Side-chain replacements in a nanobody designed against an archaeal RelE/ParE toxin

The starting design was a 115-residue nanobody modelled against an archaeal RelE/ParE family toxin from a type II toxin-antitoxin system. It sat across the target's strands and reached toward the neighboring helices.

Target sequence: MFEFDLSDKFRKTLIKLSKKDPIIARAINRKIKEIINRSEEEIHIYKNLMHGLKNLKRVHITEWLIMTFEVDLENKIILFTNIASRDDVYKRK

Starting nanobody: QVQLVESGGALVQPGGSLRLSCAASGFTLSSRLGRWYRQAPGKEREWVAGMNGLWGSTSYEDSVKGRFTISRDDARNTVYLQMNSLKPEDTAVYYCNVLYGRLYWGQGTQVTVSS

Predicted complex (target, then binder):
């Protein structure tokens, strides 16, 4: 099992979502648990956010909502970095 | 500025006890992932114990289970490692780290267990 933490940005978004849409917040928590329980071999199943960003992964929470995380295999740690709409995640600004 | 400072390392006899401290400044430790590592001469750095402040869980490397206890004092912004029943193979430099956007490491504190 990976140890993990949440970025400040992630924490703020999750608090807001827990108040507005508890079903989505629970889905995010389930996905976090799924990801941290992957083996080091299995963690590579998750897609990179962008080509060339080997350590920055993404998963869909819903069709429109993406969660991003960084994997540090050397230390066996995952940092959950962001929760955002698919459009917002791929913006360059 | 974010800093971690370890202290409490000493020379002790086998069977003795030590308490290591990892004092954090520049951020609040209370909900962060805190970990202890150690590195003996000529060996790779190895994980010893971890504490997830968000979920309140603790974990230990098998050889230290039941002898070492990780804890946290939020008022002092400090992570501790209580080491009991020390053995010569516990001799190492002990490092703490904390994940706060990236990994921050302390400078290390030397623990020596010898007769």
């Amino acid at each position: 099992m990976f140890e993990f933490d949440l970025s400040d940005k992630f924490r703020k978004t999750l608090i807001k979502l827990s108040k507005k849409d508890p079903i989505i917040a629970r889905a995010i928590n389930r996905k976090i648990k799924e990801i941290i329980n992957r083996s080091e071999e299995e963690i590579h199943i998750y897609k990179n956010l962008m080509h060339g960003l080997k350590n920055l992964k993404r998963v869909h929470i819903t069709e429109w909502l993406i969660m991003t995380f960084e994997v540090d295999l050397e230390n066996k740690i995952i940092l959950f970095t962001n929760i955002a709409s698919r459009d917002d995640v791929y913006k360059r600004k | 500025q974010v800093q971690l400072v370890e202290s409490g390392g000493a020379l002790v006899q086998p069977g003795g006890s030590l308490r290591l401290s990892c004092a954090a400044s520049g951020f609040t430790l209370s909900s962060r992932l805190g970990r202890w590592y150690r590195q003996a001469p000529g060996k790779e750095r190895e994980w010893v114990a971890g504490m997830n402040g968000l979920w309140g869980s603790t974990s230990y490397e098998d050889s230290v289970k039941g002898r070492f206890t990780i804890s946290r004092d939020d008022a002092r912004n400090t992570v501790y490692l209580q080491m009991n029943s020390l053995k010569p193979e516990d001799t190492a430099v002990y490092y703490c780290n904390v994940l706060y956007g990236r990994l921050y490491w302390g400078q290390g504190t030397q623990v020596t267990v010898s007769s």

Residues are numbered sequentially along each chain, not by an antibody scheme. In CDR1, L33 lay against the target's strands, while R32 and R35 formed salt bridges with target D8 and E3, respectively. L54 and W55 of CDR2 gathered around target F4, and L99 and L103 of CDR3 met target L79 and I77. All structures were computed, and calculation rather than measurement decided whether a replacement strengthened, weakened or maintained binding.

The first mutant combined R35Q in CDR1 with G101K and L103I in CDR3, and it came out far behind the start in the prediction. R35 had paired with target E3 and hydrogen-bonded to the backbone of N75, G101 had grazed target L79, and L103 had rested on target N75 and I77. The mutant could not be placed reliably, so its contacts were unknown. Losing the arginine's charge was a plausible cause, although the replacements were not separated.

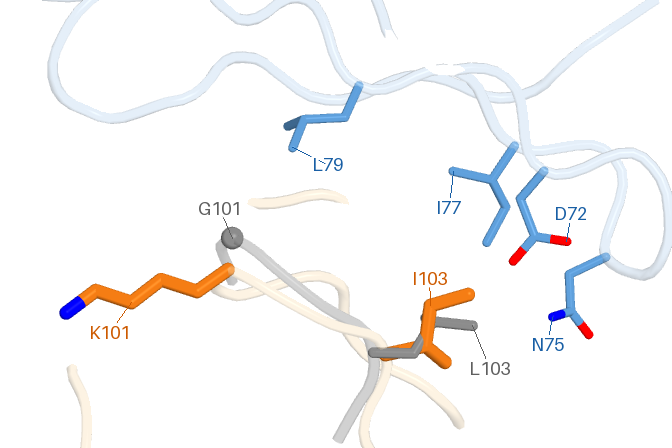
L103I and G101K near target N75, I77 and L79, with old side chains in gray, new ones in orange and target residues in blue. In every panel, a dashed line is a polar contact in that particular model; the text goes by what most predictions agree on, which may be fewer bonds.

L99Y alone, in CDR3, was predicted to be severely damaging. The leucine had lain against target D5 and L79, and with tyrosine no dependable binding arrangement emerged. The larger ring may have been hard to accommodate in the starting design.

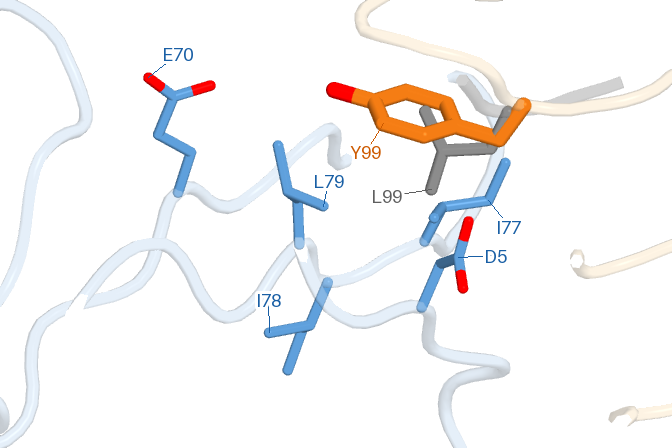
L99Y beside target D5, I77 and L79.

A mutant carrying S31G in CDR1 with N52D and L54Y in CDR2 was superior by the score and became the working design. Y54 kept the leucine's contacts with target F4 and L6, reached L14 and N29 in the helices, and hydrogen-bonded to N29. G31 retained the backbone hydrogen bond to target R11 but lacked the serine's additional one. D52 rested against target F4 without the asparagine's bond to its backbone.

Elsewhere, L33 gained contact with target F4, and framework W47 gained a hydrogen bond to target E3. Binder Y37 lost its bond to target N75, while W55 and L99 eased away from target I36 and D5. Tyrosine's longer reach and polar tip offered an attractive explanation, but the gain belonged to the three replacements together.

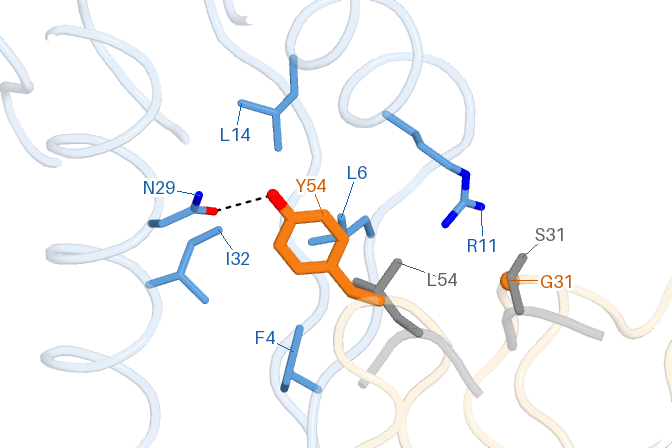
L54Y and S31G with target F4, L6, R11, L14 and N29.

With G50F in CDR2, the nanobody was expected to be a much weaker binder than the working design. The glycine had only skimmed target E3, and the mutant had no trustworthy placement. A phenyl ring probably needed more room than this site offered.

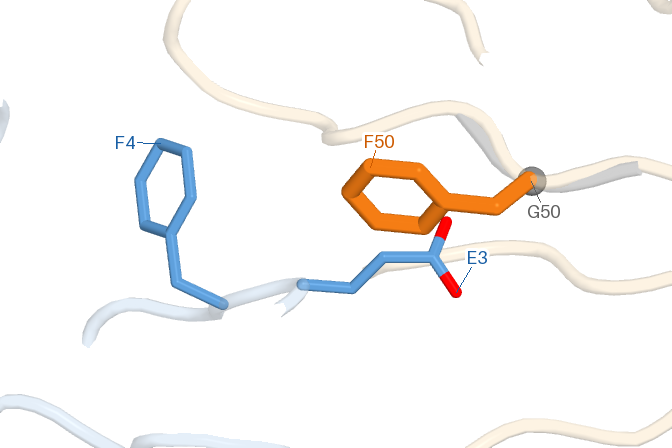
G50F laid onto the earlier design's pose, near target E3 and F4.

Together, L33I, G50A and Y54N were far inferior by the score. L33 had contacted target E3, F4, D5 and I77, and Y54 had linked a target strand to the helices. No convincing complex was predicted. Altered branching at 33, an added methyl at 50 or loss of the ring at 54 could each have contributed.

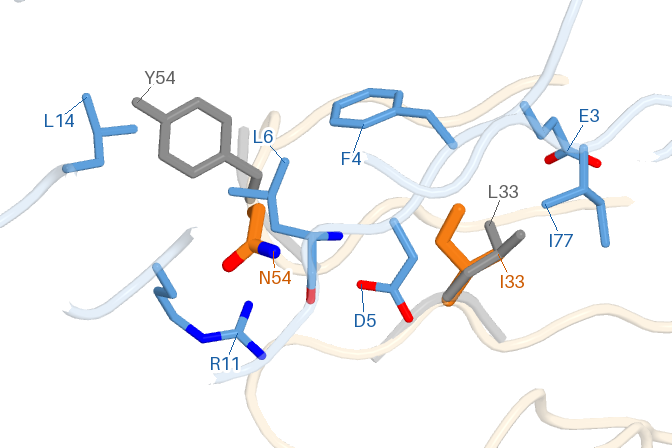
L33I and Y54N laid onto the earlier design's pose, with target E3, F4, D5, L6, L14 and I77.

The pair R35I and Y54F fell far behind in the prediction, leaving the nanobody's position uncertain. Isoleucine could not reproduce the salt bridge from R35 to target E3, and phenylalanine lacked the hydroxyl for bonding to target N29. Either loss may have mattered, since hydrophobic surface does not necessarily compensate for a well-placed polar interaction.

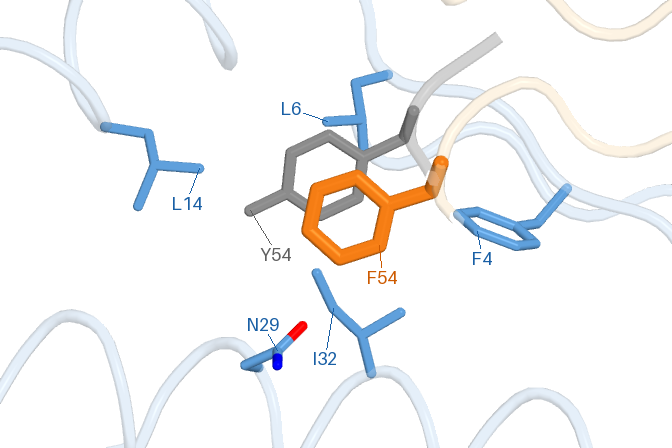
Y54F among target F4, L6, L14, N29 and I32.

G34A in CDR1 together with L99Y was predicted to be advantageous, and both entered the working design. L99 had by then only brushed the target, whereas Y99 lay against target D5 and L79. A34, like the glycine before it, made no lasting target contact. Binder R32 gained a salt bridge with target D5, and L103 lost contact with target I77.

L99Y had fared very badly in the starting design, so its effect appeared to depend on context. Alanine may have steadied the nanobody, or the earlier replacements may have made room for the ring, but the contacts did not distinguish these possibilities.

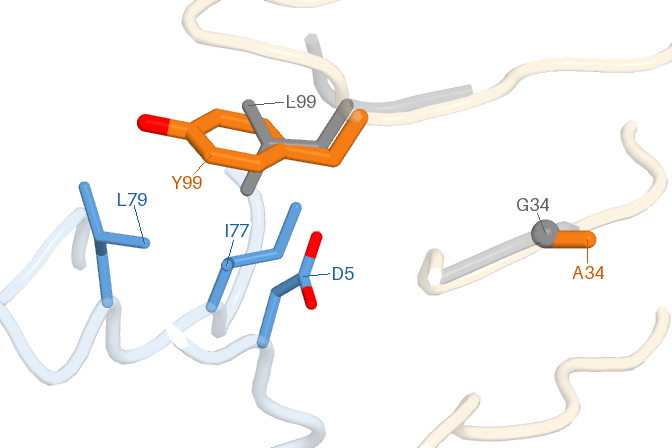
L99Y and G34A, shown with target D5, I77 and L79.

Combining R32I with G50E gave a mutant expected to be a far weaker binder. R32 had formed salt bridges with target D5 and D8 and a hydrogen bond to the backbone of L6, despite lying near the positive R11. Isoleucine could supply none of these, and glutamate at 50 risked repelling target E3. Without a reliable model of the complex, both explanations remained inferences.

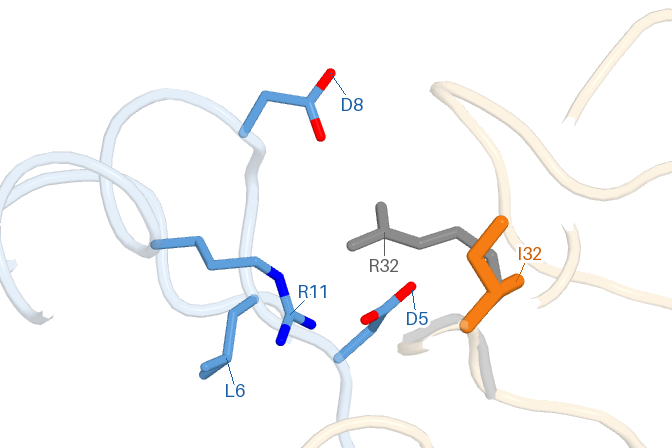
R32I laid onto the earlier design's pose, beside target D5, L6, D8 and R11.

The score rated the CDR2 pair M51I and G53D far inferior. M51 and G53 had made only glancing contact with target E3 and R11, respectively, and the mutant's placement was unresolved, so contacts did not explain the result. A change in loop shape was one possibility.

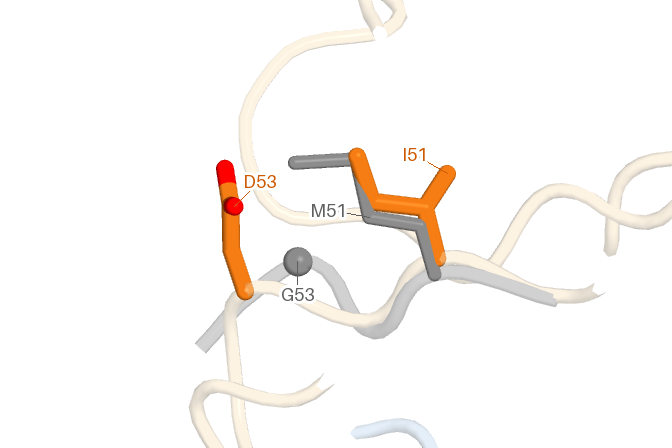
G53D and M51I laid onto the earlier design's pose, with no target residue close enough to be drawn.

R32L with W55V was predicted to be highly damaging, and no credible binding mode was found. The tryptophan had spread across target F4, N29, I32 and K33, a surface that valine was probably too small to cover. Leucine also removed the charge that paired with target D5 and D8, so neither replacement could be blamed alone.

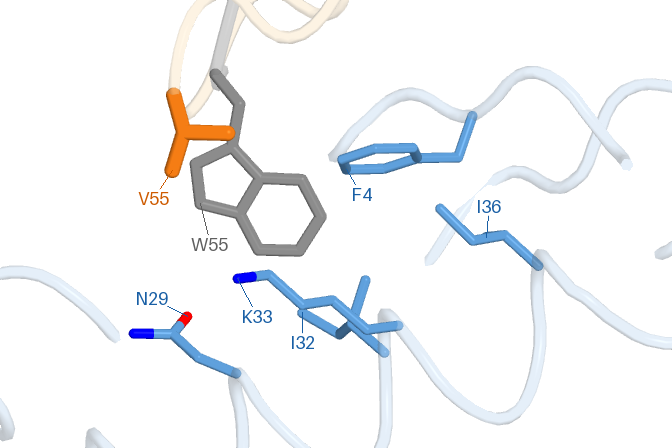
W55V with target F4, N29, I32, K33 and I36.

On its own, Y54I came out far behind in the prediction. The tyrosine had touched target F4, L6, L14 and N29, while the mutant's contacts could not be established. Isoleucine presumably lacked the reach and the hydrogen bond. Because leucine had served here in the starting design, branching close to the backbone may have been a further drawback.

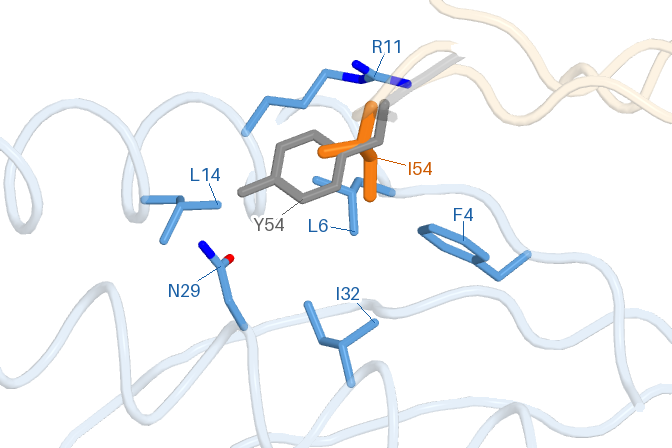
Y54I near target F4, L6, L14 and N29.

G53E was expected to make the nanobody a much weaker binder. The glycine had hardly engaged target R11, and the mutant found no well-defined position. Both acidic residues tried here had accompanied large losses, suggesting that CDR2 needed glycine's backbone freedom or disfavored another negative charge beside its own D52.

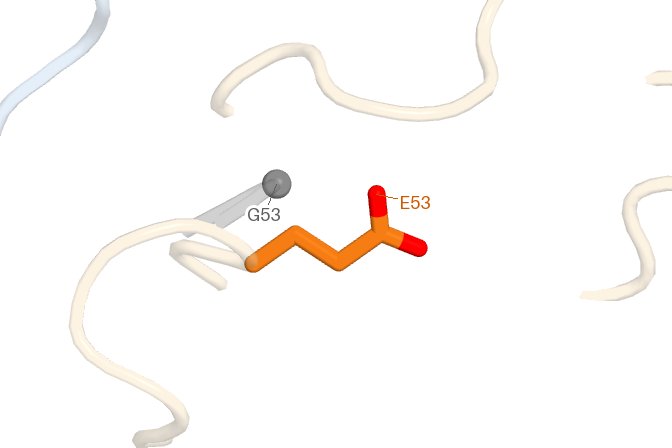
G53E laid onto the earlier design's pose, with no target residue near enough to appear.

The CDR2 replacement S59H came out ahead in the prediction and was kept in the working design. Serine had hydrogen-bonded to target E3, whereas histidine leaned against target M1. The ring's new contact may have outweighed the lost bond, particularly as binder R35 and W47 still engaged E3.

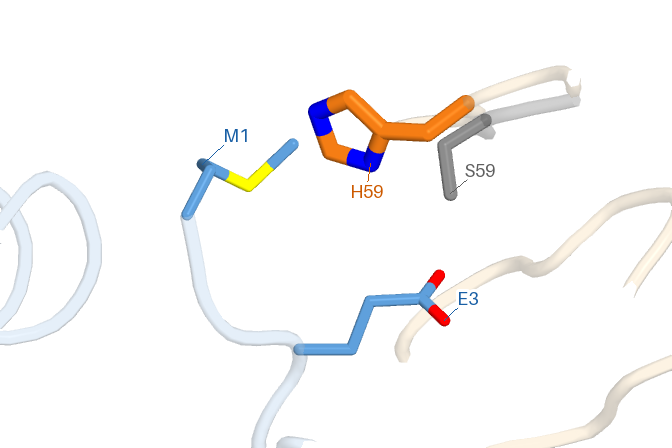
S59H beside target M1 and E3.

D52L, also in CDR2, was far inferior by the score. Aspartate had rested on target F4, and leucine yielded no dependable complex. Although a phenylalanine neighbor might seem to invite a hydrophobic partner, this site appeared to suit the compact, polar asparagine and aspartate, perhaps because they supported the loop.

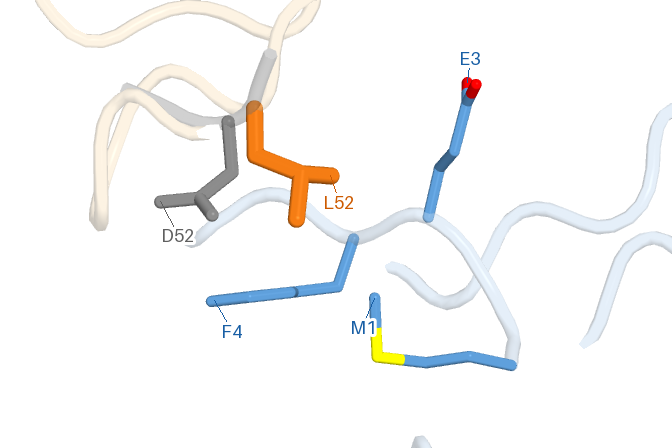
D52L near target M1, E3 and F4.

The prediction put a mutant with G31H, D52Y and W55Q far behind, with no clear placement on the target. G31 had bonded to target R11 through its backbone, and D52 and W55 had both met target F4. Added bulk at 31 or 52 could have caused crowding, while glutamine at 55 gave up a broad aromatic face. Their separate effects were unknown.

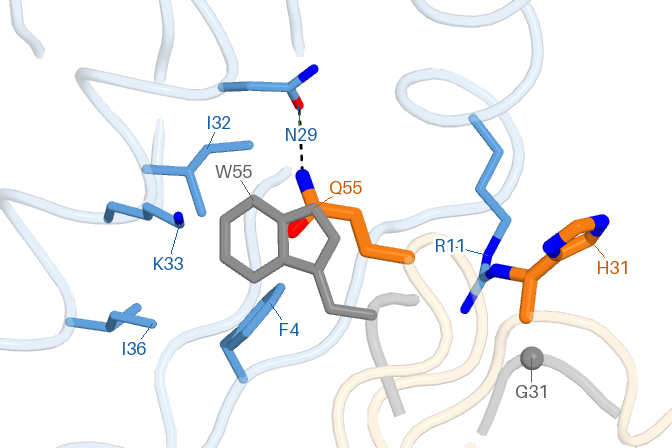
W55Q and G31H with target F4, R11, N29, I32 and K33.

Tested alone, L33I in CDR1 was predicted to be very damaging. Leucine had fitted against target E3, F4, D5 and I77, yet its isomer gave no reliable arrangement. Shape therefore seemed to matter beyond hydrophobicity, and this replacement might have sufficed to explain the earlier result with G50A and Y54N.

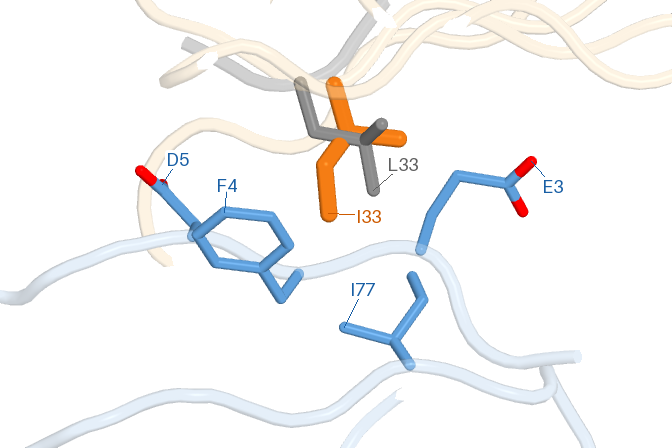
L33I against target E3, F4, D5 and I77.

The L33W mutant was expected to be a far weaker binder, and its contacts were likewise undetermined. Tryptophan was probably too large for the space that leucine had filled against the target's strands. Together with L33I, this pointed to a closely fitted site.

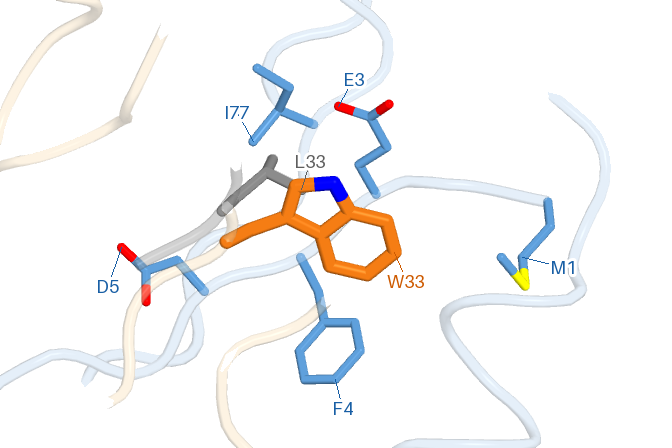
L33W with target M1, E3, F4, D5 and I77.

The best design overall carried S31G, G34A, N52D, L54Y, S59H and L99Y. It was far superior to the start by the score, and its interface was predicted with confidence.

Final nanobody: QVQLVESGGALVQPGGSLRLSCAASGFTLSGRLARWYRQAPGKEREWVAGMDGYWGSTHYEDSVKGRFTISRDDARNTVYLQMNSLKPEDTAVYYCNVYYGRLYWGQGTQVTVSS

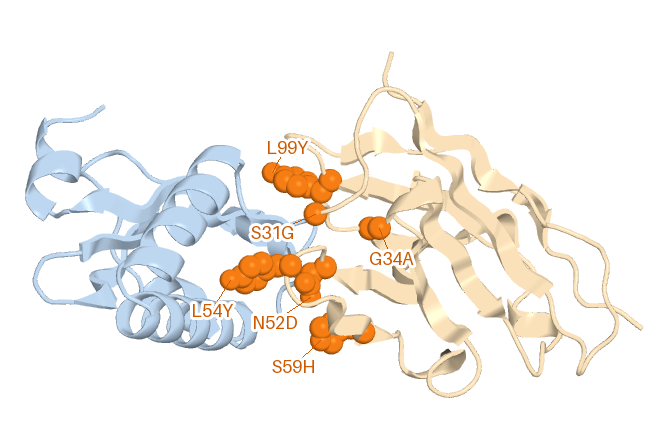
The whole final complex, with the target in pale blue, the binder in pale orange and the side chains that differ from the start as orange spheres.

Against this target, the predictions favored a binder that met the acidic strand residues E3 and D5 with arginines at 35 and 32, and fitted a leucine at 33 against the same strand. They favored large aromatics, Y54 and W55, spanning target F4 and the adjacent helical surface, with a hydroxyl available for target N29. Around this core, they preferred histidine at 59 against target M1 and a compact polar residue at 52. Tyrosine at 99 suited target D5 and L79, but only in a design that also held A34 and the earlier replacements.

The predictions argued against bulk at binder position 50, acidic residues in place of G53, large hydrophobic side chains at 52, and isoleucine at 33 or 54. Tryptophan at 33 was also disfavored, as was removing R32, R35 or W55, although those three were changed only alongside other positions.